Researcher: A lone arginine stands out in this largely hydrophobic site. It belongs to our target, a eukaryotic lipocalin/cytosolic fatty-acid binding domain-containing protein.

The target sequence is: MPKLKPLDVKIDPIRCMGDWYVQRQIPAVSAFEKDVHNGKESYTWDELKEKVTVKYTFNRGSHDAPVTTVYQKGWVKSNAGTEWRVAPWLGFFYLPFSLPYYIIDIDTNDYSYMTAAGPSIKGNWLYVMTREKVVEESKIQKMLEVVEKNGFDLSQVATVPHKQD

The starting 81-residue minibinder is: NKDKLEKAVAKFQRAVEIIGANPKNLDLDLLFLMLSYVQMFLQMLDGDDDDDDDDFKKRLKKQAKAVKKRIKRLIKAIRRQ

In silico complex, binder last:
Amino acid sequence: MPKLKPLDVKIDPIRCMGDWYVQRQIPAVSAFEKDVHNGKESYTWDELKEKVTVKYTFNRGSHDAPVTTVYQKGWVKSNAGTEWRVAPWLGFFYLPFSLPYYIIDIDTNDYSYMTAAGPSIKGNWLYVMTREKVVEESKIQKMLEVVEKNGFDLSQVATVPHKQD
Amino acid sequence: NKDKLEKAVAKFQRAVEIIGANPKNLDLDLLFLMLSYVQMFLQMLDGDDDDDDDDFKKRLKKQAKAVKKRIKRLIKAIRRQ
């Protein structure tokens, strides 16, 4: 597996805040993220601490299963804004070391899509994300072309179904 | 940095003690997450290029491996219920 690199483009991390629908993924912890539905990342900026609050929610097995919530604290590490660090909340404490979070693709015009990746025990996790829950399949396929150019095996990438309103 | 590494192991040890002592609150999701992150911690200790802090790292690796084994035993115990 090639080593991950953050996108070499300057971005504004504040414009990455808000909600992101996970459209495609490779899970970070496979036993925990089984059969993910409705995966959503919510990023909130804390101006006083200059940190990101990360909230990840999903339903396991079906759209109507109980919601699983994961909180993380994060911060922007690189001047370009494309490398962050995260530490998950583990029920008693935040992980006492940080994990890389790399933005490997992003819409620099409207911040309407982004792809994040980082290391896991079994390789690299991947979240292909959009602002809108429903997007054209051709847009997802263009994002997956960038994912493949970054060395990911697309056969490992799972679709995240989202409940329609 | 050594102080942070010792505190990290102690936090994992304490969390596993609390989880193991409260059987009606055995949280499989939390155990899966902790297992993954303890394993990443072990990989981080192996990847450090300063191999000759080695008595310190050997002790921490031994402690983290013991935590990993206990997490695996707790997971197996839940799955048998």

How do they meet?

Modeller: Every structure and outcome here is computed, with no measured affinity behind it. That arginine, target Arg60, forms a salt bridge with binder Asp29. The binder's first helix lies against the target loop carrying Phe92, Phe93, Pro96 and Phe97. Its second helix also touches that loop and reaches target Val29, Ala31, Phe32, Pro88, Leu99, Pro119 and Ile121. Each trial mutates the incumbent, the best binder design so far, and is compared with it.

Researcher: True or false: the Phe32Leu, Gln39Val variant binds less tightly than the starting design.

Modeller: False; predicted binding is roughly equal, so the start remains the incumbent. Binder Leu32 keeps the contact with target Ala31 and adds target Phe32. Val39 rests on target Ile121 as the glutamine does, while binder Met40 loses target Pro119. Smaller hydrophobic side chains seem acceptable at these two second-helix positions.

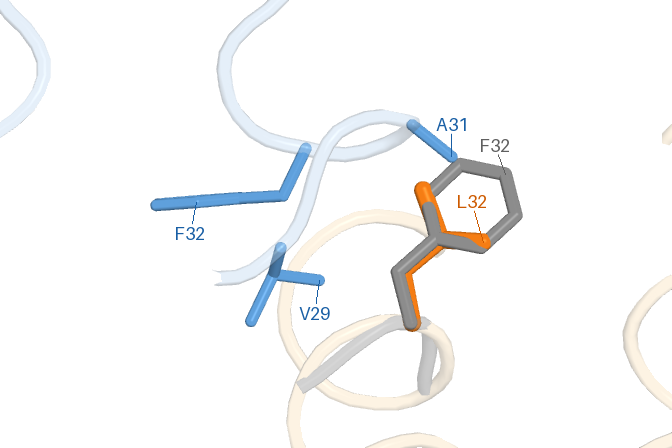
Binder Phe32Leu, with the old side chain gray, the new one orange, and target Val29, Ala31 and Phe32 blue. The close-ups each come from a single predicted structure, whose polar contacts are dashed; some don't hold up in repeat predictions, and the text doesn't count them.

Researcher: I'm deciding whether to order Phe32Met with Met40Gln. Does it bind better or worse than the incumbent?

Modeller: Worse; predicted binding drops. Met32 touches target Ala31 and Phe32, just as leucine does. Gln40 keeps target Ile121 but gives up the methionine's contacts with Leu99 and Pro119. A polar amide probably suits that nonpolar patch poorly, though the mutations aren't separated.

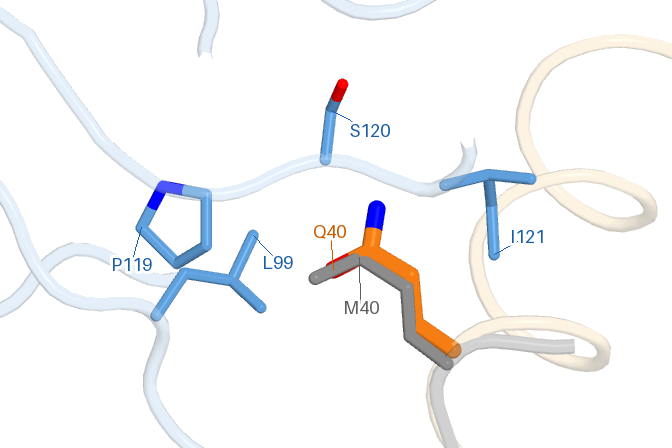
Binder Met40Gln beside target Leu99, Pro119, Ser120 and Ile121.

Researcher: Weaker or stronger: the binder with Phe12Trp and Ile19Leu?

Modeller: Weaker, by prediction. In the first helix, Phe12 spans target Phe93 and Phe97, whereas Trp12 reaches only Phe93. Leu19 preserves the isoleucine's contact with target Phe92, so the larger ring's fit is the likelier problem.

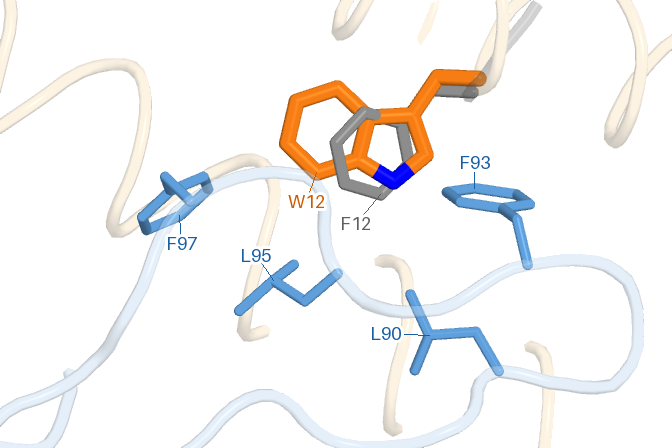
Binder Phe12Trp among target Leu90, Phe93, Leu95 and Phe97.

Researcher: True or false: Ala15Leu with Gln39Glu makes a weaker binder.

Modeller: False; modelled binding barely shifts. Leu15 adds target Leu90 to the alanine's contacts with Phe92 and Phe93, but binder Ile19 and Leu30 both lose target Phe92. Glu39 still meets target Ile121. Gains and losses may cancel, and the incumbent stays.

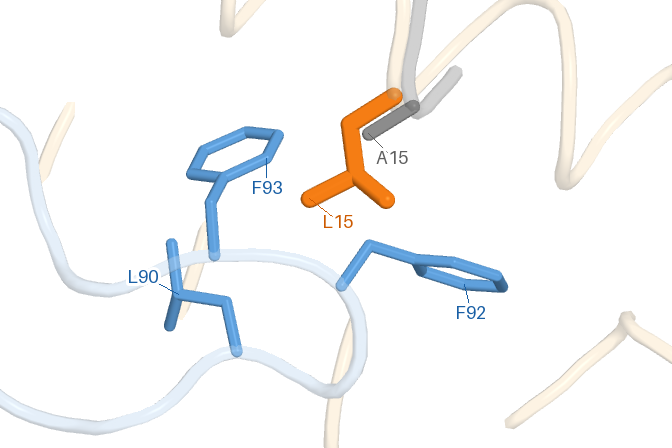
Binder Ala15Leu near target Leu90, Phe92 and Phe93.

Researcher: Where does Asp29His with Met40Gly stand relative to the incumbent?

Modeller: Far behind in predicted binding. The variant cannot be placed reliably on the target, so its contacts are unknown. Chemically, histidine removes the negative charge facing target Arg60, while glycine removes the side chain covering target Leu99, Pro119 and Ile121 and tends to destabilize helices. Either could be costly.

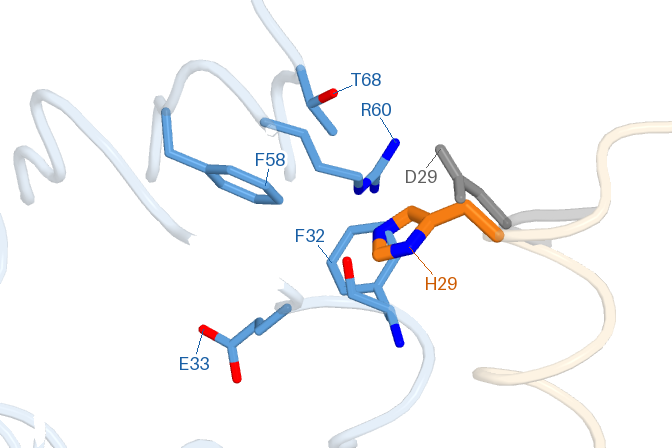
Binder Asp29His, laid onto the earlier design's pose, with target Phe32, Arg60 and Thr68.

Researcher: Do Phe12Asp and Leu33Tyr improve complementarity at the interface?

Modeller: No, computed binding worsens sharply, and the binder shifts position. Asp12 finds no stable partner where phenylalanine meets two target rings. In the second helix, Tyr33 keeps target Phe32, trades Val29 for Val70 and Pro88, and hydrogen-bonds to Gln72. Binder Lys11, Ala15 and Leu30 also lose contacts with the target's aromatic loop, which the new interactions apparently cannot offset.

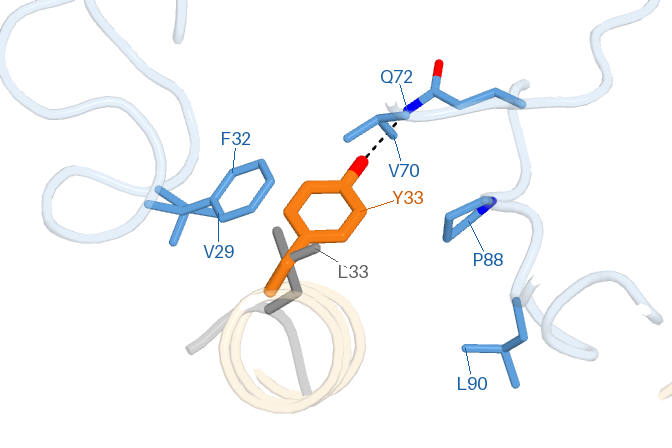
Binder Leu33Tyr with target Val29, Phe32, Val70, Gln72 and Pro88.

Researcher: True or false: the Lys11Leu, Asp29Tyr variant binds less tightly than the incumbent.

Modeller: True, it is predicted to bind far less tightly. Leu11 keeps target Phe93 and adds Pro96. Tyr29 keeps target Phe32 and adds Val70, but the salt bridge to Arg60 disappears, and several other contacts rearrange. Extra hydrophobic contact seems a poor substitute for that charge pair.

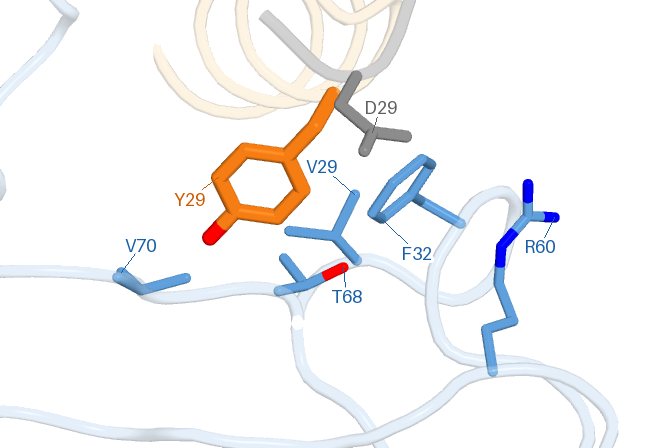
Binder Asp29Tyr beside target Phe32, Arg60 and Val70.

Researcher: Suppose I order Ser36Trp with Phe41Tyr. Is binding better or worse?

Modeller: Worse; expected binding drops. Ser36 touches only target Val29, while Trp36 adds Ala28 and Ile121 and hydrogen-bonds to the Ala28 backbone. Tyr41 stays on target Phe97, but binder Phe12 loses that residue. The added hydroxyl may be unwelcome there, although the contacts don't clearly explain the drop.

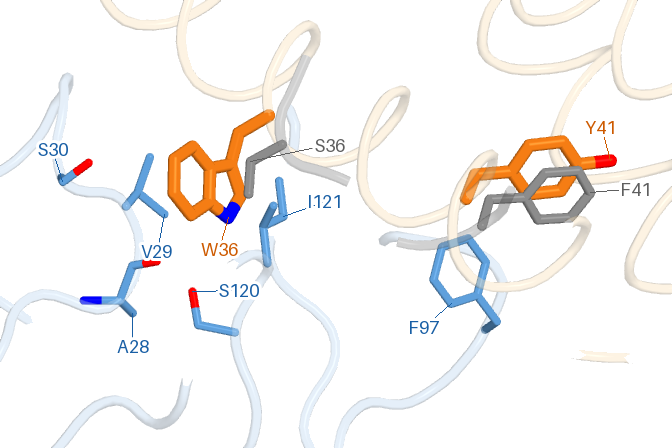
Binder Ser36Trp and Phe41Tyr with target Ala28, Val29, Phe97 and Ile121.

Researcher: Weaker or stronger with Phe32Leu and Phe41Leu?

Modeller: Stronger in the prediction, and this becomes the incumbent. Leu32 again touches target Phe32 as well as Ala31, and Leu41 retains target Phe97. Binder Lys7 gains target Pro96, binder Ala8 gains target Phe97, and binder Phe12 exchanges Phe97 for target Leu90, while binder Met40 loses target Pro119. A smaller residue at 41 may let the first helix settle against the loop. The earlier tie involving Phe32Leu fits that reading without isolating the cause.

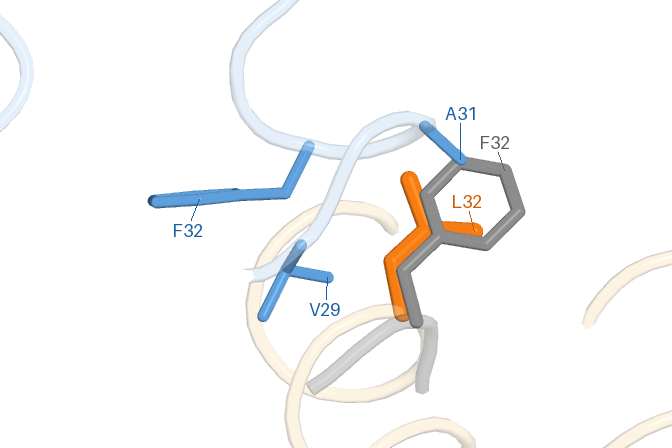
Binder Phe32Leu beside target Val29, Ala31 and Phe32.

Researcher: True or false: adding Lys7Glu and Asn25Leu weakens the binder.

Modeller: False, it is predicted to bind more strongly, and both mutations are carried forward. Glu7 touches target Pro96 as lysine does. In a binder loop, Leu25 just grazes target Phe92, where asparagine has no lasting contact. Binder Lys4 and Leu5 now reach target Pro96 and Phe97, respectively. Glutamate might steady this lysine-rich helix, but the mutated residues' own contacts explain little.

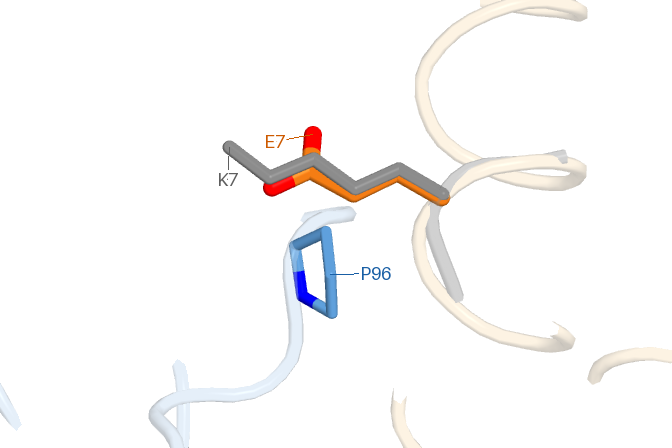
Binder Lys7Glu next to target Pro96.

Researcher: Where does Lys11Asn with Ser36Tyr stand against this incumbent?

Modeller: Level in predicted binding, so neither is kept. Asn11 maintains the contact with target Phe93. Tyr36 extends beyond target Val29 to Ala28 and Ile121, hydrogen-bonding to the latter's backbone. However, binder Gln39 and Gln43 lose Ile121, so tyrosine may merely take over surface that is already covered.

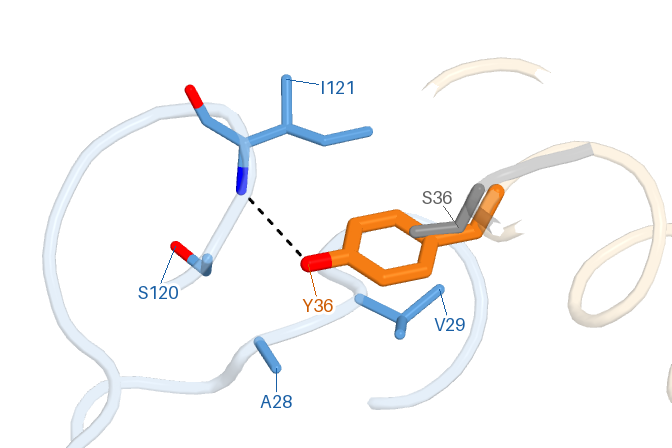
Binder Ser36Tyr with target Ala28, Val29, Ser120 and Ile121.

Researcher: Do Ala8Phe and Ala15Trp improve the fit to the target?

Modeller: No, modelled binding is much worse. Phe8 adds target Leu95 to Pro96 and Phe97, and Trp15 adds target Phe93 to Phe92. Yet binder Lys4 and Leu5 lose their hold on that loop. Two large rings in place of alanines may prop the first helix away from it.

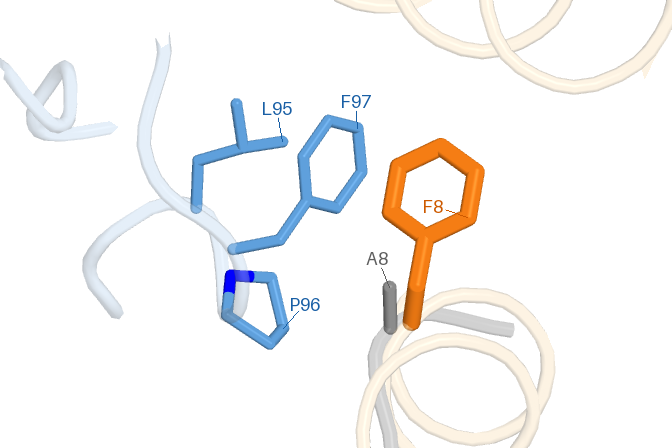
Binder Ala8Phe beside target Leu95, Pro96 and Phe97.

Researcher: True or false: Ala8Phe with Ala15Arg binds less tightly than the incumbent.

Modeller: True, and the predicted loss is large. Phe8 again adds target Leu95, while Arg15 touches only target Phe92, like alanine. Binder Lys4, Glu7 and Phe12 each lose a loop contact. Ala8Phe is the shared suspect, but both trials also enlarge position 15.

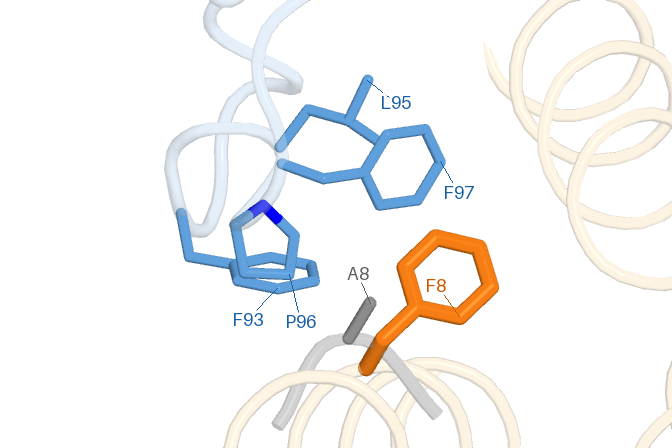
Binder Ala8Phe with target Phe93, Leu95, Pro96 and Phe97.

Researcher: I'm considering Ser36Tyr with Asp46Glu. Does it bind better or worse?

Modeller: Neither; the prediction is about the same, and the incumbent stays. Tyr36 again adds target Ala28 and Ile121, including the backbone hydrogen bond, while binder Gln39 loses Ile121. Binder position 46 makes no consistent target contact with either acid. Tyrosine at 36 looks tolerated, with no evident benefit.

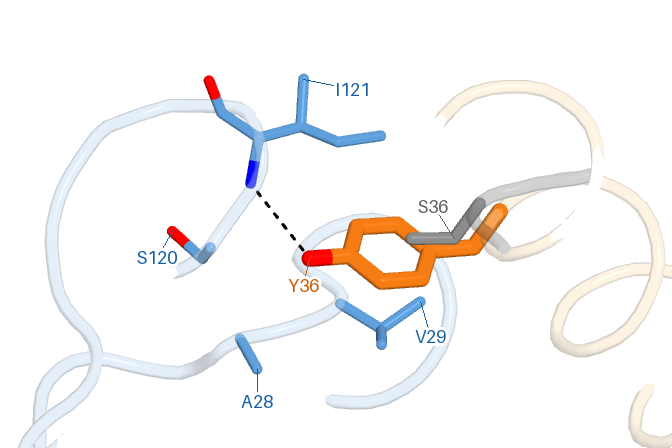
Binder Ser36Tyr near target Ala28, Val29, Ser120 and Ile121.

Researcher: Weaker or stronger: the binder with Glu7Trp and Leu33Met?

Modeller: Much weaker, as computed. Trp7 still touches target Pro96, but binder Lys4 and Leu5 lose their loop contacts. Met33 keeps target Phe32 and leaves Val29 for Val70 and Leu90. The contacts of both helices change, so either mutation could be responsible.

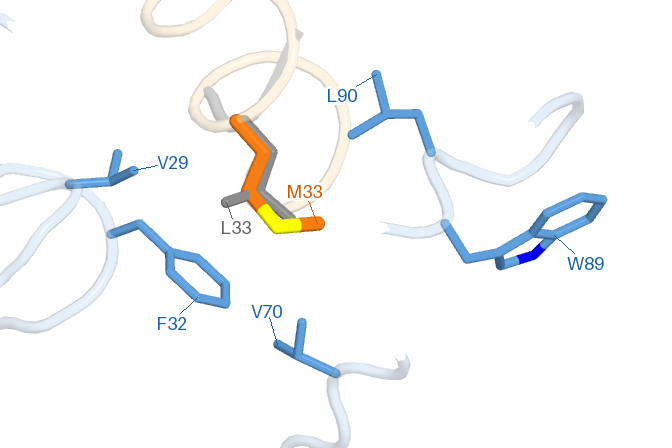
Binder Leu33Met among target Val29, Phe32, Val70 and Leu90.

Researcher: True or false: Leu33Tyr with Met34Asn makes a weaker binder.

Modeller: True, predicted binding falls steeply. Tyr33 keeps target Phe32 and gains Val70, Pro88 and Leu90, but again abandons Val29. Asn34 hydrogen-bonds to the backbone of target Leu90, which methionine only brushes. Meanwhile, binder Leu30 loses target Leu90 and Phe92. Leucine at 33 may fit between target Val29 and Phe32 in a way that longer side chains cannot.

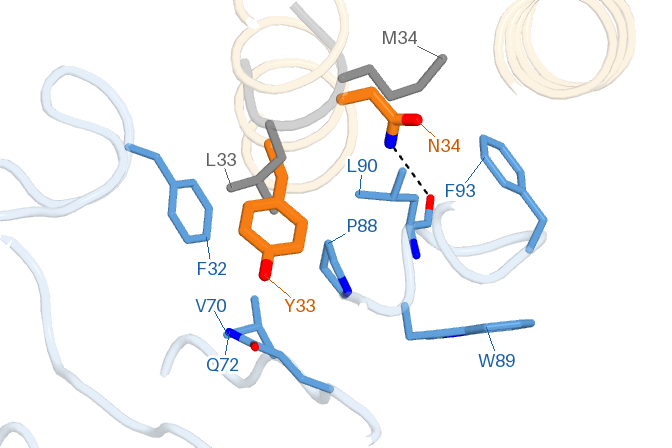
Binder Leu33Tyr and Met34Asn with target Phe32, Val70, Pro88 and Leu90.

Researcher: Where does Phe12Gln with Asp29Glu stand relative to the incumbent?

Modeller: Far behind in the prediction, with no trustworthy bound arrangement to inspect. Glutamine removes the ring that meets target Leu90, Phe93 and Leu95. Glutamate preserves the charge that pairs with target Arg60 but lengthens its reach. Losing the ring could be enough, so glutamate's own effect remains unknown.

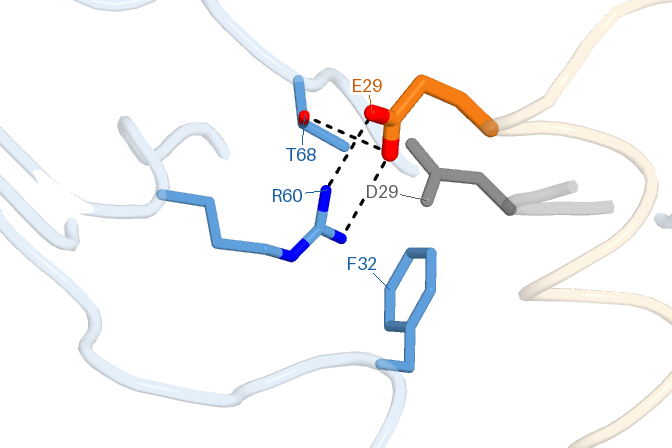
Binder Asp29Glu beside target Phe32, Arg60 and Thr68.

Researcher: Do Lys4Arg and Ala15Glu improve complementarity?

Modeller: No, predicted binding worsens. Arg4 keeps the lysine's contacts with target Pro96 and Phe97. Glu15 adds target Phe93 to Phe92, but binder Ile19 and Leu30 lose Phe92. Those same losses accompany Ala15Leu in a tie, so a charge among the aromatic rings may be the additional cost.

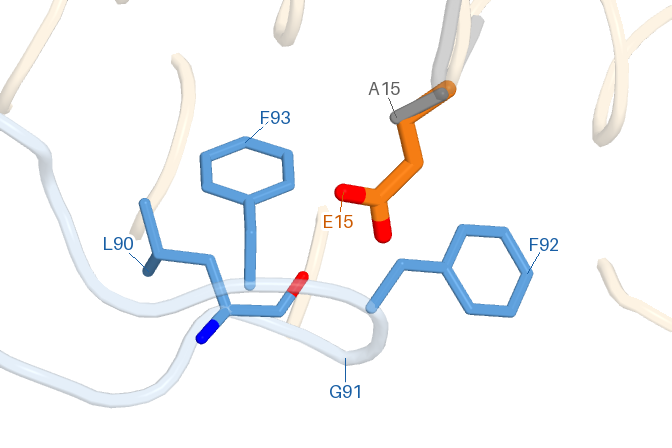
Binder Ala15Glu with target Leu90, Gly91, Phe92 and Phe93.

Researcher: Which design is best overall?

Modeller: The one carrying Lys7Glu, Asn25Leu, Phe32Leu and Phe41Leu. It is predicted to bind better than the start, and its interface is modelled with confidence.

Its sequence is: NKDKLEEAVAKFQRAVEIIGANPKLLDLDLLLLMLSYVQMLLQMLDGDDDDDDDDFKKRLKKQAKAVKKRIKRLIKAIRRQ

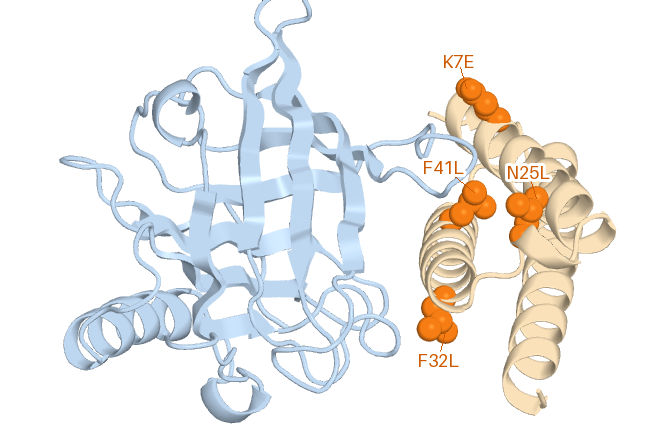
The final complex, with the target pale blue, the binder pale orange and side chains that differ from the start as orange spheres.

Researcher: What does this target want from a binder?

Modeller: The predictions favor closely fitted hydrophobic surfaces on two helices, plus a salt bridge. Because the mutations come in pairs, each position's preference is an inference.

On the first helix, they favor phenylalanine at 12 against target Leu90, Phe93 and Leu95, and a small alanine at 8, which seems to let binder Lys4 and Leu5 reach the loop. Position 15 accepts alanine or leucine beside target Phe92. Glutamate at 7 is favored together with leucine at loop position 25.

On the second helix, they favor aspartate at 29 for target Arg60, leucine at 33 for target Val29 and Phe32, and methionine at 40 for target Leu99, Pro119 and Ile121. Leucines at 32 and 41 together outperform phenylalanines. Binder Leu30, Tyr37 and Met44 provide further packing, although no trial varies them, and positions 36 and 39 tolerate some change.

The predictions argue against polar residues at 12 or 40, removing the charge at 29, charged residues at 15, and larger or longer side chains at 8, 12 or 33. A mutation's new contacts or hydrogen bonds need to be weighed against what its neighbors lose.